Interviewer: The target is a metal-sulfur cluster biosynthetic enzyme from Bacteroidota, or possibly one domain of it: MDPILKEQIEDTIASVMHPAIDLSLTTLGMVKKVVITDDTVEVIFAFPFANIPIANQLIDSVRIPVTNLGAKFSYEVVIMTEEERQRFLQLEASAWKGNQG

The starting design is an 80-residue minibinder: QKRKEEEFEFHLRQLKWFSEDKIEQVARGELSPEELLELIEAFIKQFLKVVKKQPPEQRREARRMLRRILRKLRRFLRKQ

Predicted structure:
Amino acid sequence: MDPILKEQIEDTIASVMHPAIDLSLTTLGMVKKVVITDDTVEVIFAFPFANIPIANQLIDSVRIPVTNLGAKFSYEVVIMTEEERQRFLQLEASAWKGNQG
Amino acid sequence: QKRKEEEFEFHLRQLKWFSEDKIEQVARGELSPEELLELIEAFIKQFLKVVKKQPPEQRREARRMLRRILRKLRRFLRKQ
Repeated sequence: MDPILKEQIEDTIASVMHPAIDLSLTTLGMVKKVVITDDTVEVIFAFPFANIPIANQLIDSVRIPVTNLGAKFSYEVVIMTEEERQRFLQLEASAWKGNQG
Repeated sequence: QKRKEEEFEFHLRQLKWFSEDKIEQVARGELSPEELLELIEAFIKQFLKVVKKQPPEQRREARRMLRRILRKLRRFLRKQ
């Protein structure tokens, strides 16, 4: 992949914010790993629990800008370890914006 | 156990936030009332999967929350 496009994709993914938490998906640990090959971006998402209701919304918030930049998109979902989950819950509590409107 | 309680509280927070967020999007003209109903229905279906695993007290709390959300939704849609 073009190094300039690769950097743009990485920056774009890193900038995606959670809709209810005032932190990026990357800071929350919800984007766990990004693997970029010649024409494909693979993202490993990590969620604190199985079957979270906004999983598709979170995945699409990364997929849409990546595909708009011209890359193919694939993903995998894993469940956070207990340490990752506790860090996520602490960050969520500190930056939760849902109650503020 | 503790993890089931954390999971339930997580999903409860998400349900509260989601309902308010989508209502606001309709109010701003960014979402149609029909789309709002579809999204809320899908969210409730996923939420109920978590509720089924919970003790009776938490199931009662979940039902109370859903009733409040549906009442707020009905009031909002009548004003549209």

What does the site look like?

Designer: Every structure and outcome here is a computed prediction, untested by experiment. The target offers hydrophobic loop residues, including Pro48, Phe49, Ile52, Pro53, Ile54 and Trp96, beside a helix bearing Glu82, Arg85, Gln86, Phe88 and Glu92. The binder's first helix lays Phe10 and Trp17 against this surface, while its Arg3 and Arg13 form salt bridges with target Glu82 and Glu92.

Interviewer: The first trial changes the binder by Glu6→Met and Phe10→Leu. Is that a predicted improvement or a regression?

Designer: A regression, so the start remains the incumbent. Glu6 hydrogen-bonds to target Gln86, and Phe10 sits among target Pro48, Phe49, Ile52, Phe88 and Glu92. The variant cannot be placed reliably. Methionine gives up the polar group and leucine may underfill the ring's space, but either could be responsible.

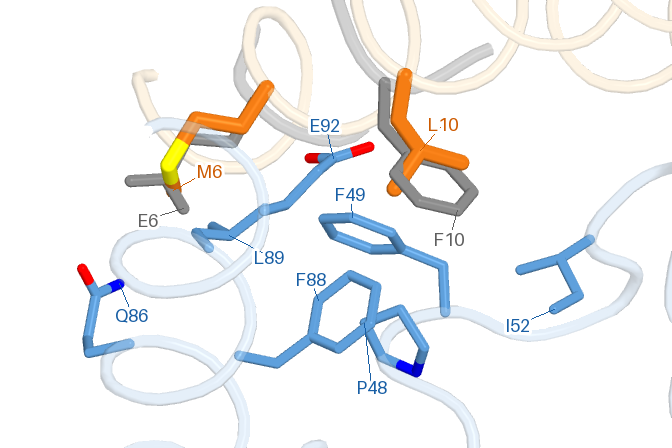
Phe10→Leu and Glu6→Met near target Phe49, Gln86 and Phe88, with old side chains gray, new ones orange and target residues blue. Dashes in these pictures mark polar contacts in a single prediction; a bond that most other predictions lack is treated as absent in the text.

Interviewer: Is predicted binding lower or higher after Phe10→Tyr and Gln14→Leu?

Designer: Higher, and both are carried forward. Tyrosine keeps all of phenylalanine's partners. Gln14 only grazes target Pro53 and Ile54, whereas leucine rests against them and Trp96. A nonpolar side chain plausibly suits that greasy patch, though the two substitutions share the credit.

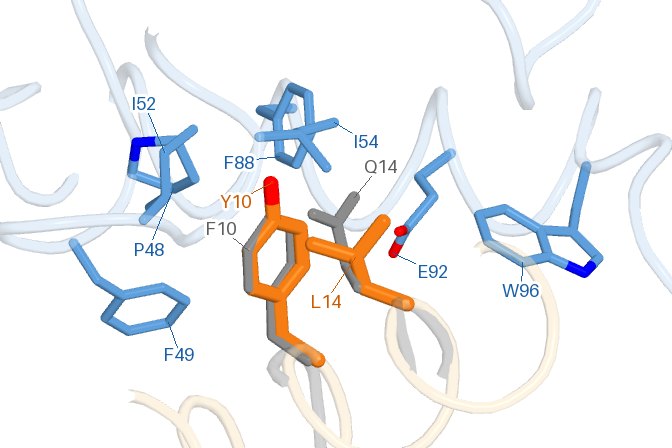
Phe10→Tyr and Gln14→Leu with target Phe49, Ile54, Phe88 and Trp96.

Interviewer: How would you classify the expected effect on binding of Lys2→Thr, Tyr10→Phe and Lys22→Glu?

Designer: Decreased. Position 2 makes no lasting contact, phenylalanine keeps tyrosine's neighbors, and position 22 loses a faint touch on target Gln57. The binder's Trp17 trades target Gly98 for Lys97, and a few contacts appear elsewhere. These shifts do not clearly explain the decline.

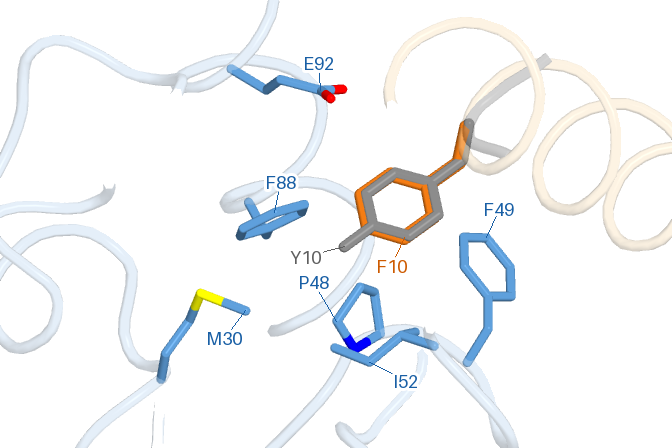
Tyr10→Phe with target Pro48, Phe49, Ile52, Phe88 and Glu92.

Interviewer: Does a variant with Glu7→Ile, Tyr10→Phe and Gln46→Ser retain less predicted affinity than the incumbent?

Designer: Yes, far less. Isoleucine lies on target Phe49 as glutamate does, and serine settles against Pro53. However, position 10 loses target Glu92, and the binder's Trp17 loses Gly98. Removing tyrosine's hydroxyl may matter, but this trial cannot separate that from the other changes.

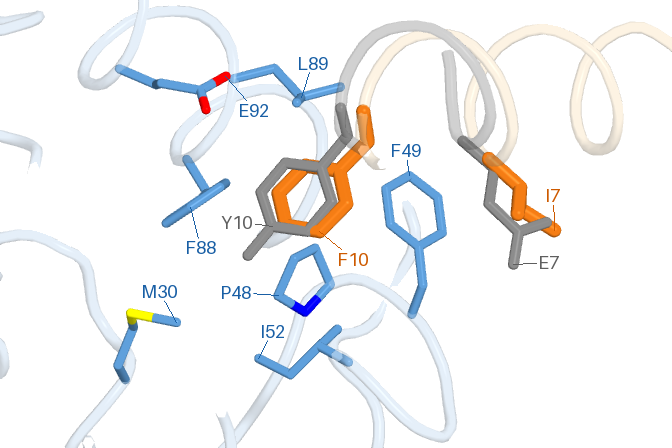
Tyr10→Phe and Glu7→Ile with target Phe49, Phe88 and Glu92.

Interviewer: Are Glu6→Pro, Arg13→Leu, Phe18→Tyr and Glu20→Asp together a modelled improvement or a regression?

Designer: A large regression, with no dependable binding geometry. In the incumbent, Glu6 meets target Gln86 and Leu89, Arg13 meets Glu92 and Trp96, Phe18 rests on Ile54, and Glu20 brushes Asn99. Proline can disrupt a helix and leucine cannot form a salt bridge, so there are several suspects.

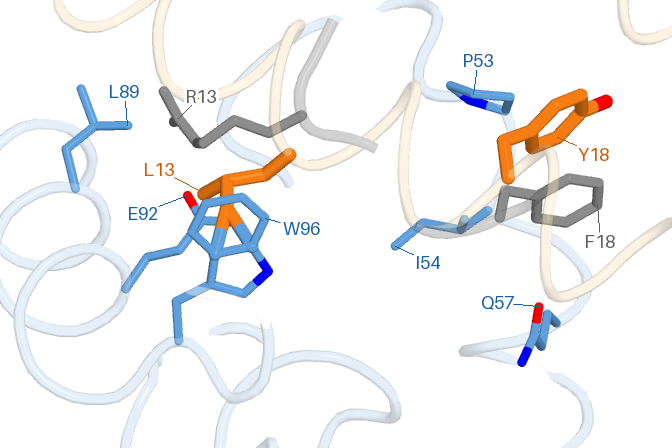
Arg13→Leu and Phe18→Tyr with target Ile54, Glu92 and Trp96.

Interviewer: After Glu9→Arg and Glu20→Lys, is computed binding lower or higher?

Designer: Higher, making this the incumbent. Position 9 has no stable target partner before or after, and position 20 merely shifts its light touch from target Asn99 to Gln100 and Gly101. Contacts explain little here. The target is acidic overall, so replacing negative charges with positive ones may help at a distance.

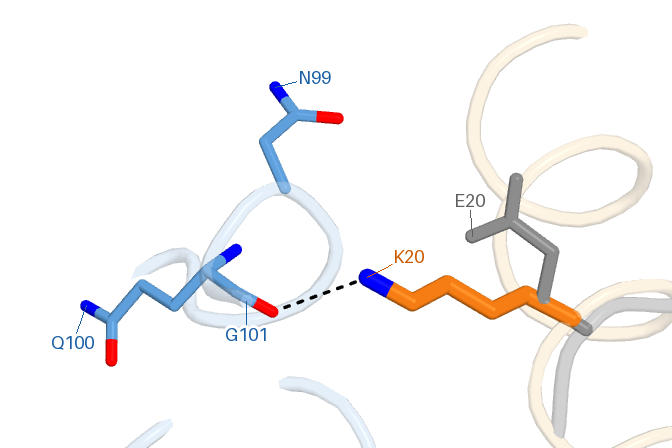
Glu20→Lys with target Asn99, Gln100 and Gly101.

Interviewer: Do Arg3→Gln, Arg13→Glu and Gln46→Ile leave predicted binding increased, decreased or unchanged?

Designer: Greatly decreased, and the binder's placement becomes uncertain. Gln46 only skims target Asn51 and Pro53, but the two arginines pair with target Glu82 and Glu92. Both positive charges go, and Glu13 would put an acid near an acid, a plausible source of repulsion.

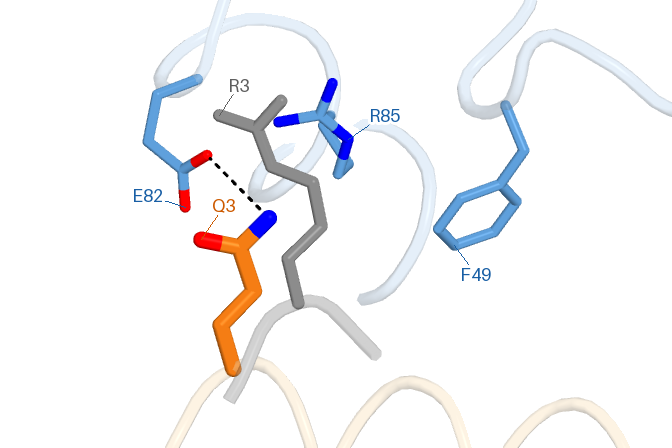
Arg3→Gln with target Phe49, Glu82 and Arg85.

Interviewer: With Lys22→Asn and Phe43→Leu, is the binder expected to retain less affinity?

Designer: Yes, it retains less. Position 22 loses its slight contact with target Gln57. Leucine at 43, in the second helix, still reaches target Pro53, while the binder's Trp17 slips off Pro19 and neighboring contacts rearrange. An aromatic face may cover proline better, though that substitution is not isolated.

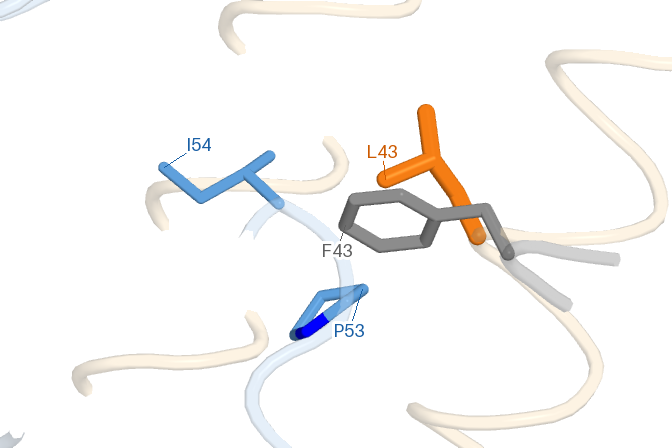
Phe43→Leu with target Pro53 and Ile54.

Interviewer: Do the predictions make Glu6→Gln with Gln46→Val an improvement or a regression?

Designer: Neither; it performs on par, and the incumbent stays. Glutamine keeps the hydrogen bond to target Gln86 and the contact with Leu89, without placing a negative charge near Glu82. Valine sits more firmly on target Asn51 and Pro53, but the binder's Leu14 loses Pro53. The charge at position 6 appears dispensable.

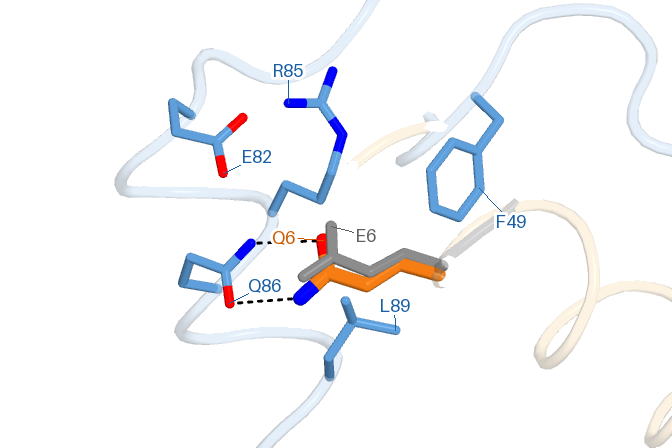
Glu6→Gln with target Glu82, Gln86 and Leu89.

Interviewer: Is modelled binding lower or higher with Arg3→Asp, His11→Leu, Phe18→Met and Lys20→Phe?

Designer: Much lower. Aspartate turns the salt bridge with target Glu82 into a meeting of like charges. Leu11 keeps target Pro53, but Met18 hardly reaches Ile54 and Phe20 finds no steady partner. The binder's Tyr10, Leu14 and Trp17 also shed contacts, suggesting a loosening along the helix.

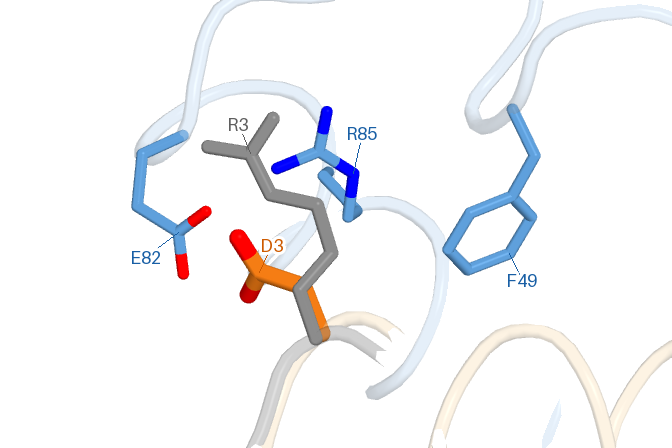
Arg3→Asp with target Phe49, Glu82 and Arg85.

Interviewer: Classify the predicted effect on binding of Glu6→Met, Glu7→Tyr and Lys22→Ile.

Designer: Sharply decreased, despite new contacts. Met6 reaches target Phe49, and both Tyr7 and the binder's His11 gain hydrogen bonds to the backbone of that target loop. Meanwhile the bond to target Gln86 disappears, position 22 leaves Gln57, and Trp17 leaves Gly98. The additions may come at the cost of a better overall fit.

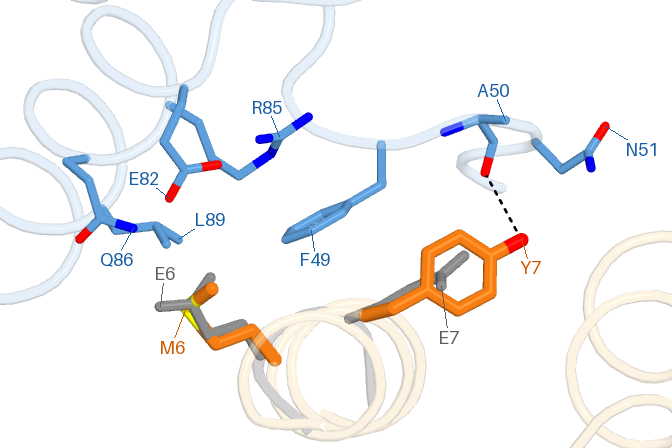
Glu6→Met and Glu7→Tyr with target Phe49, Ala50, Gln86 and Leu89.

Interviewer: Does combining Glu6→Val, Glu7→Asp, Tyr10→Phe and Lys20→Ala leave less computed affinity?

Designer: Yes, much less. Valine exchanges target Gln86 and Leu89 for Phe49, and Ala20 drifts out of contact. Asp7 stays on target Phe49, and Phe10 even picks up Glu92, so that contact alone cannot explain any preference for tyrosine. Valine's lost hydrogen bond and poorer fit to a helix could contribute.

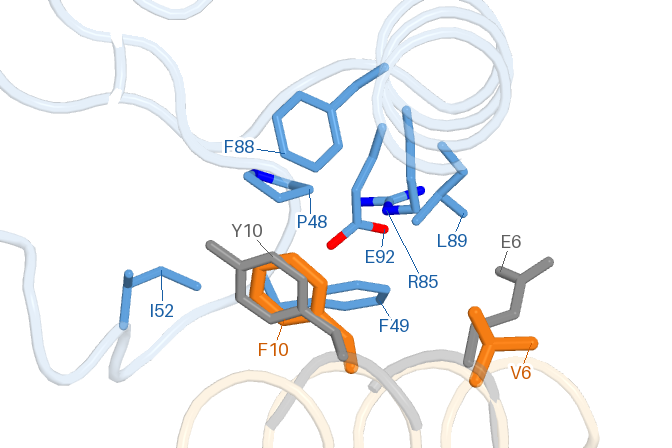
Tyr10→Phe and Glu6→Val with target Phe49, Phe88, Leu89 and Glu92.

Interviewer: Take Arg13→Lys, Glu34→Lys, Ile40→Met and Lys79→Ser. A predicted improvement or a regression?

Designer: An improvement, and all four join the incumbent. Lys13 stays against target Trp96 but drops the salt bridge to Glu92, and the binder's Arg3 loses its bridge to Glu82. The other substituted positions have no regular target contact. The interface does not explain the gain, but neither bridge appears indispensable.

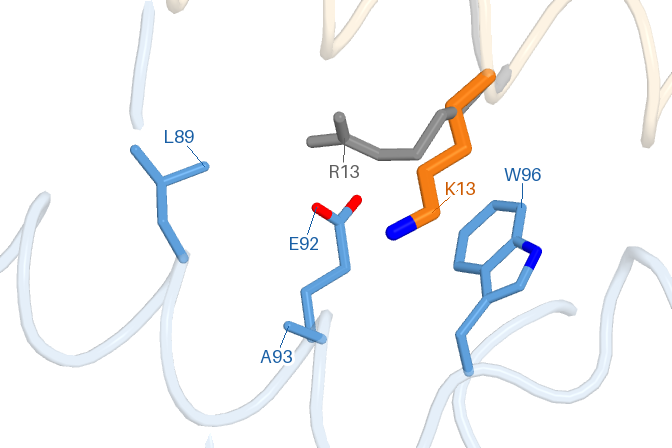
Arg13→Lys with target Glu92 and Trp96.

Interviewer: Is expected binding lower or higher after Arg3→Lys, Glu7→Met and Phe43→Tyr?

Designer: Far lower. Lys3 lies against target Arg85 as arginine does, Met7 stays on Phe49, and Tyr43 adds Ile54 to Pro53. The only contact lost is between the binder's Leu14 and target Pro53, which hardly accounts for so large a drop.

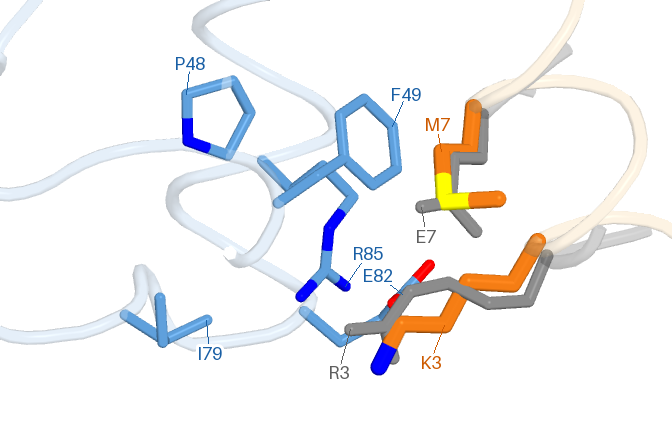
Arg3→Lys and Glu7→Met with target Phe49, Glu82 and Arg85.

Interviewer: How do you classify modelled binding after Gln46→Val, Gln58→Asn and Leu73→Val?

Designer: Increased, and these are kept. Valine at 46 adds target Asn51 to Pro53. The binder's Arg3 regains target Glu82, and His11 gains Phe49 and a hydrogen bond to the Asn51 backbone. Positions 58 and 73, in the third helix, stay out of contact. Since Val46 brings no net gain in the earlier pairing with Gln6, its value may depend on the surrounding sequence.

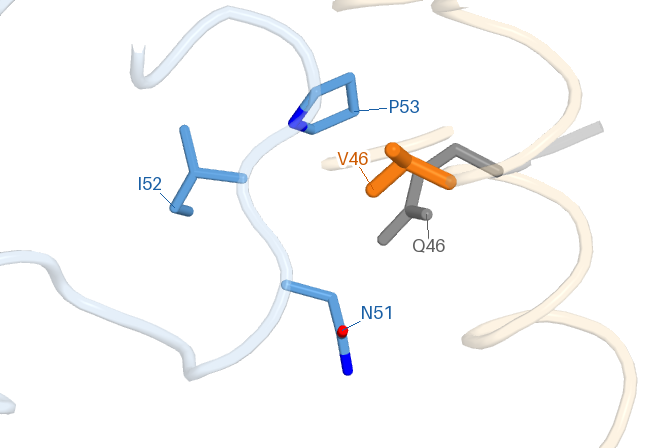
Gln46→Val with target Asn51, Ile52 and Pro53.

Interviewer: With Glu41→Ala and Met65→Glu, does the binder retain less predicted affinity?

Designer: No, about the same, so neither is adopted. Both positions lack steady target contacts before and after. The binder's Arg3 again loses its bridge to target Glu82, apparently at little cost.

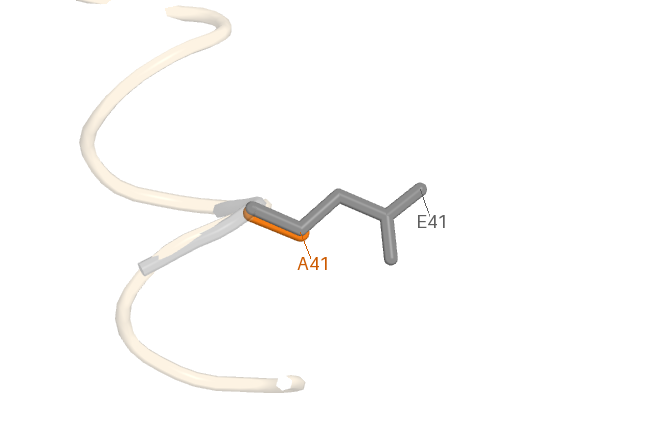
Glu41→Ala, with no target residue close enough to be drawn.

Interviewer: Which design is best overall?

Designer: The incumbent completed by Val46, Asn58 and Val73. It is predicted to bind far better than the start, through a confidently modelled interface: QKRKEEEFRYHLKLLKWFSKDKIEQVARGELSPKELLELMEAFIKVFLKVVKKQPPENRREARRMLRRILRKVRRFLRSQ

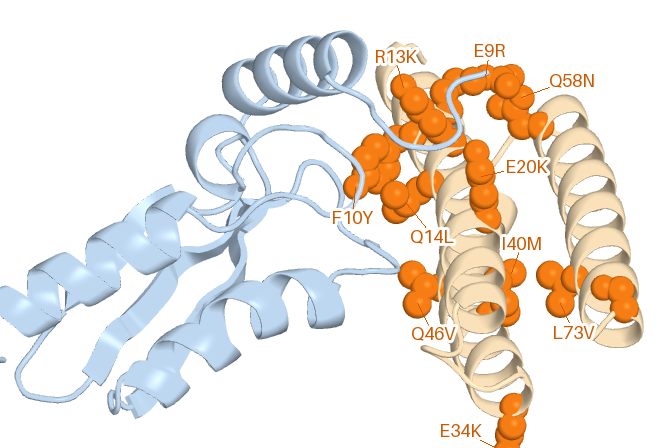
The whole final complex, with the target pale blue, the binder pale orange and side chains that differ from the start as orange spheres.

Interviewer: What does this target want from a binder?

Designer: The predictions favor a first helix with an aromatic and nonpolar face. That means Tyr10 among target Pro48, Phe49, Ile52 and Phe88, Leu14 on Pro53 and Ile54, Trp17 spanning Pro19, Ala20, Ile54, Trp96 and Gly98, and Phe18 on Ile54. His11 adds a backbone hydrogen bond, while the second helix's Phe43 and Val46 help cover target Pro53.

Around that core, they favor arginine at binder position 3, glutamate at 7, a positive side chain at 13, and glutamate or glutamine at 6 to bond with target Gln86. They lean against acids facing target Glu82 or Glu92, proline or nonpolar residues at 6, and replacing Glu7, Tyr10 or Lys22. Because the substitutions come in groups, these preferences are inferences, and extra contacts alone do not guarantee better predicted binding.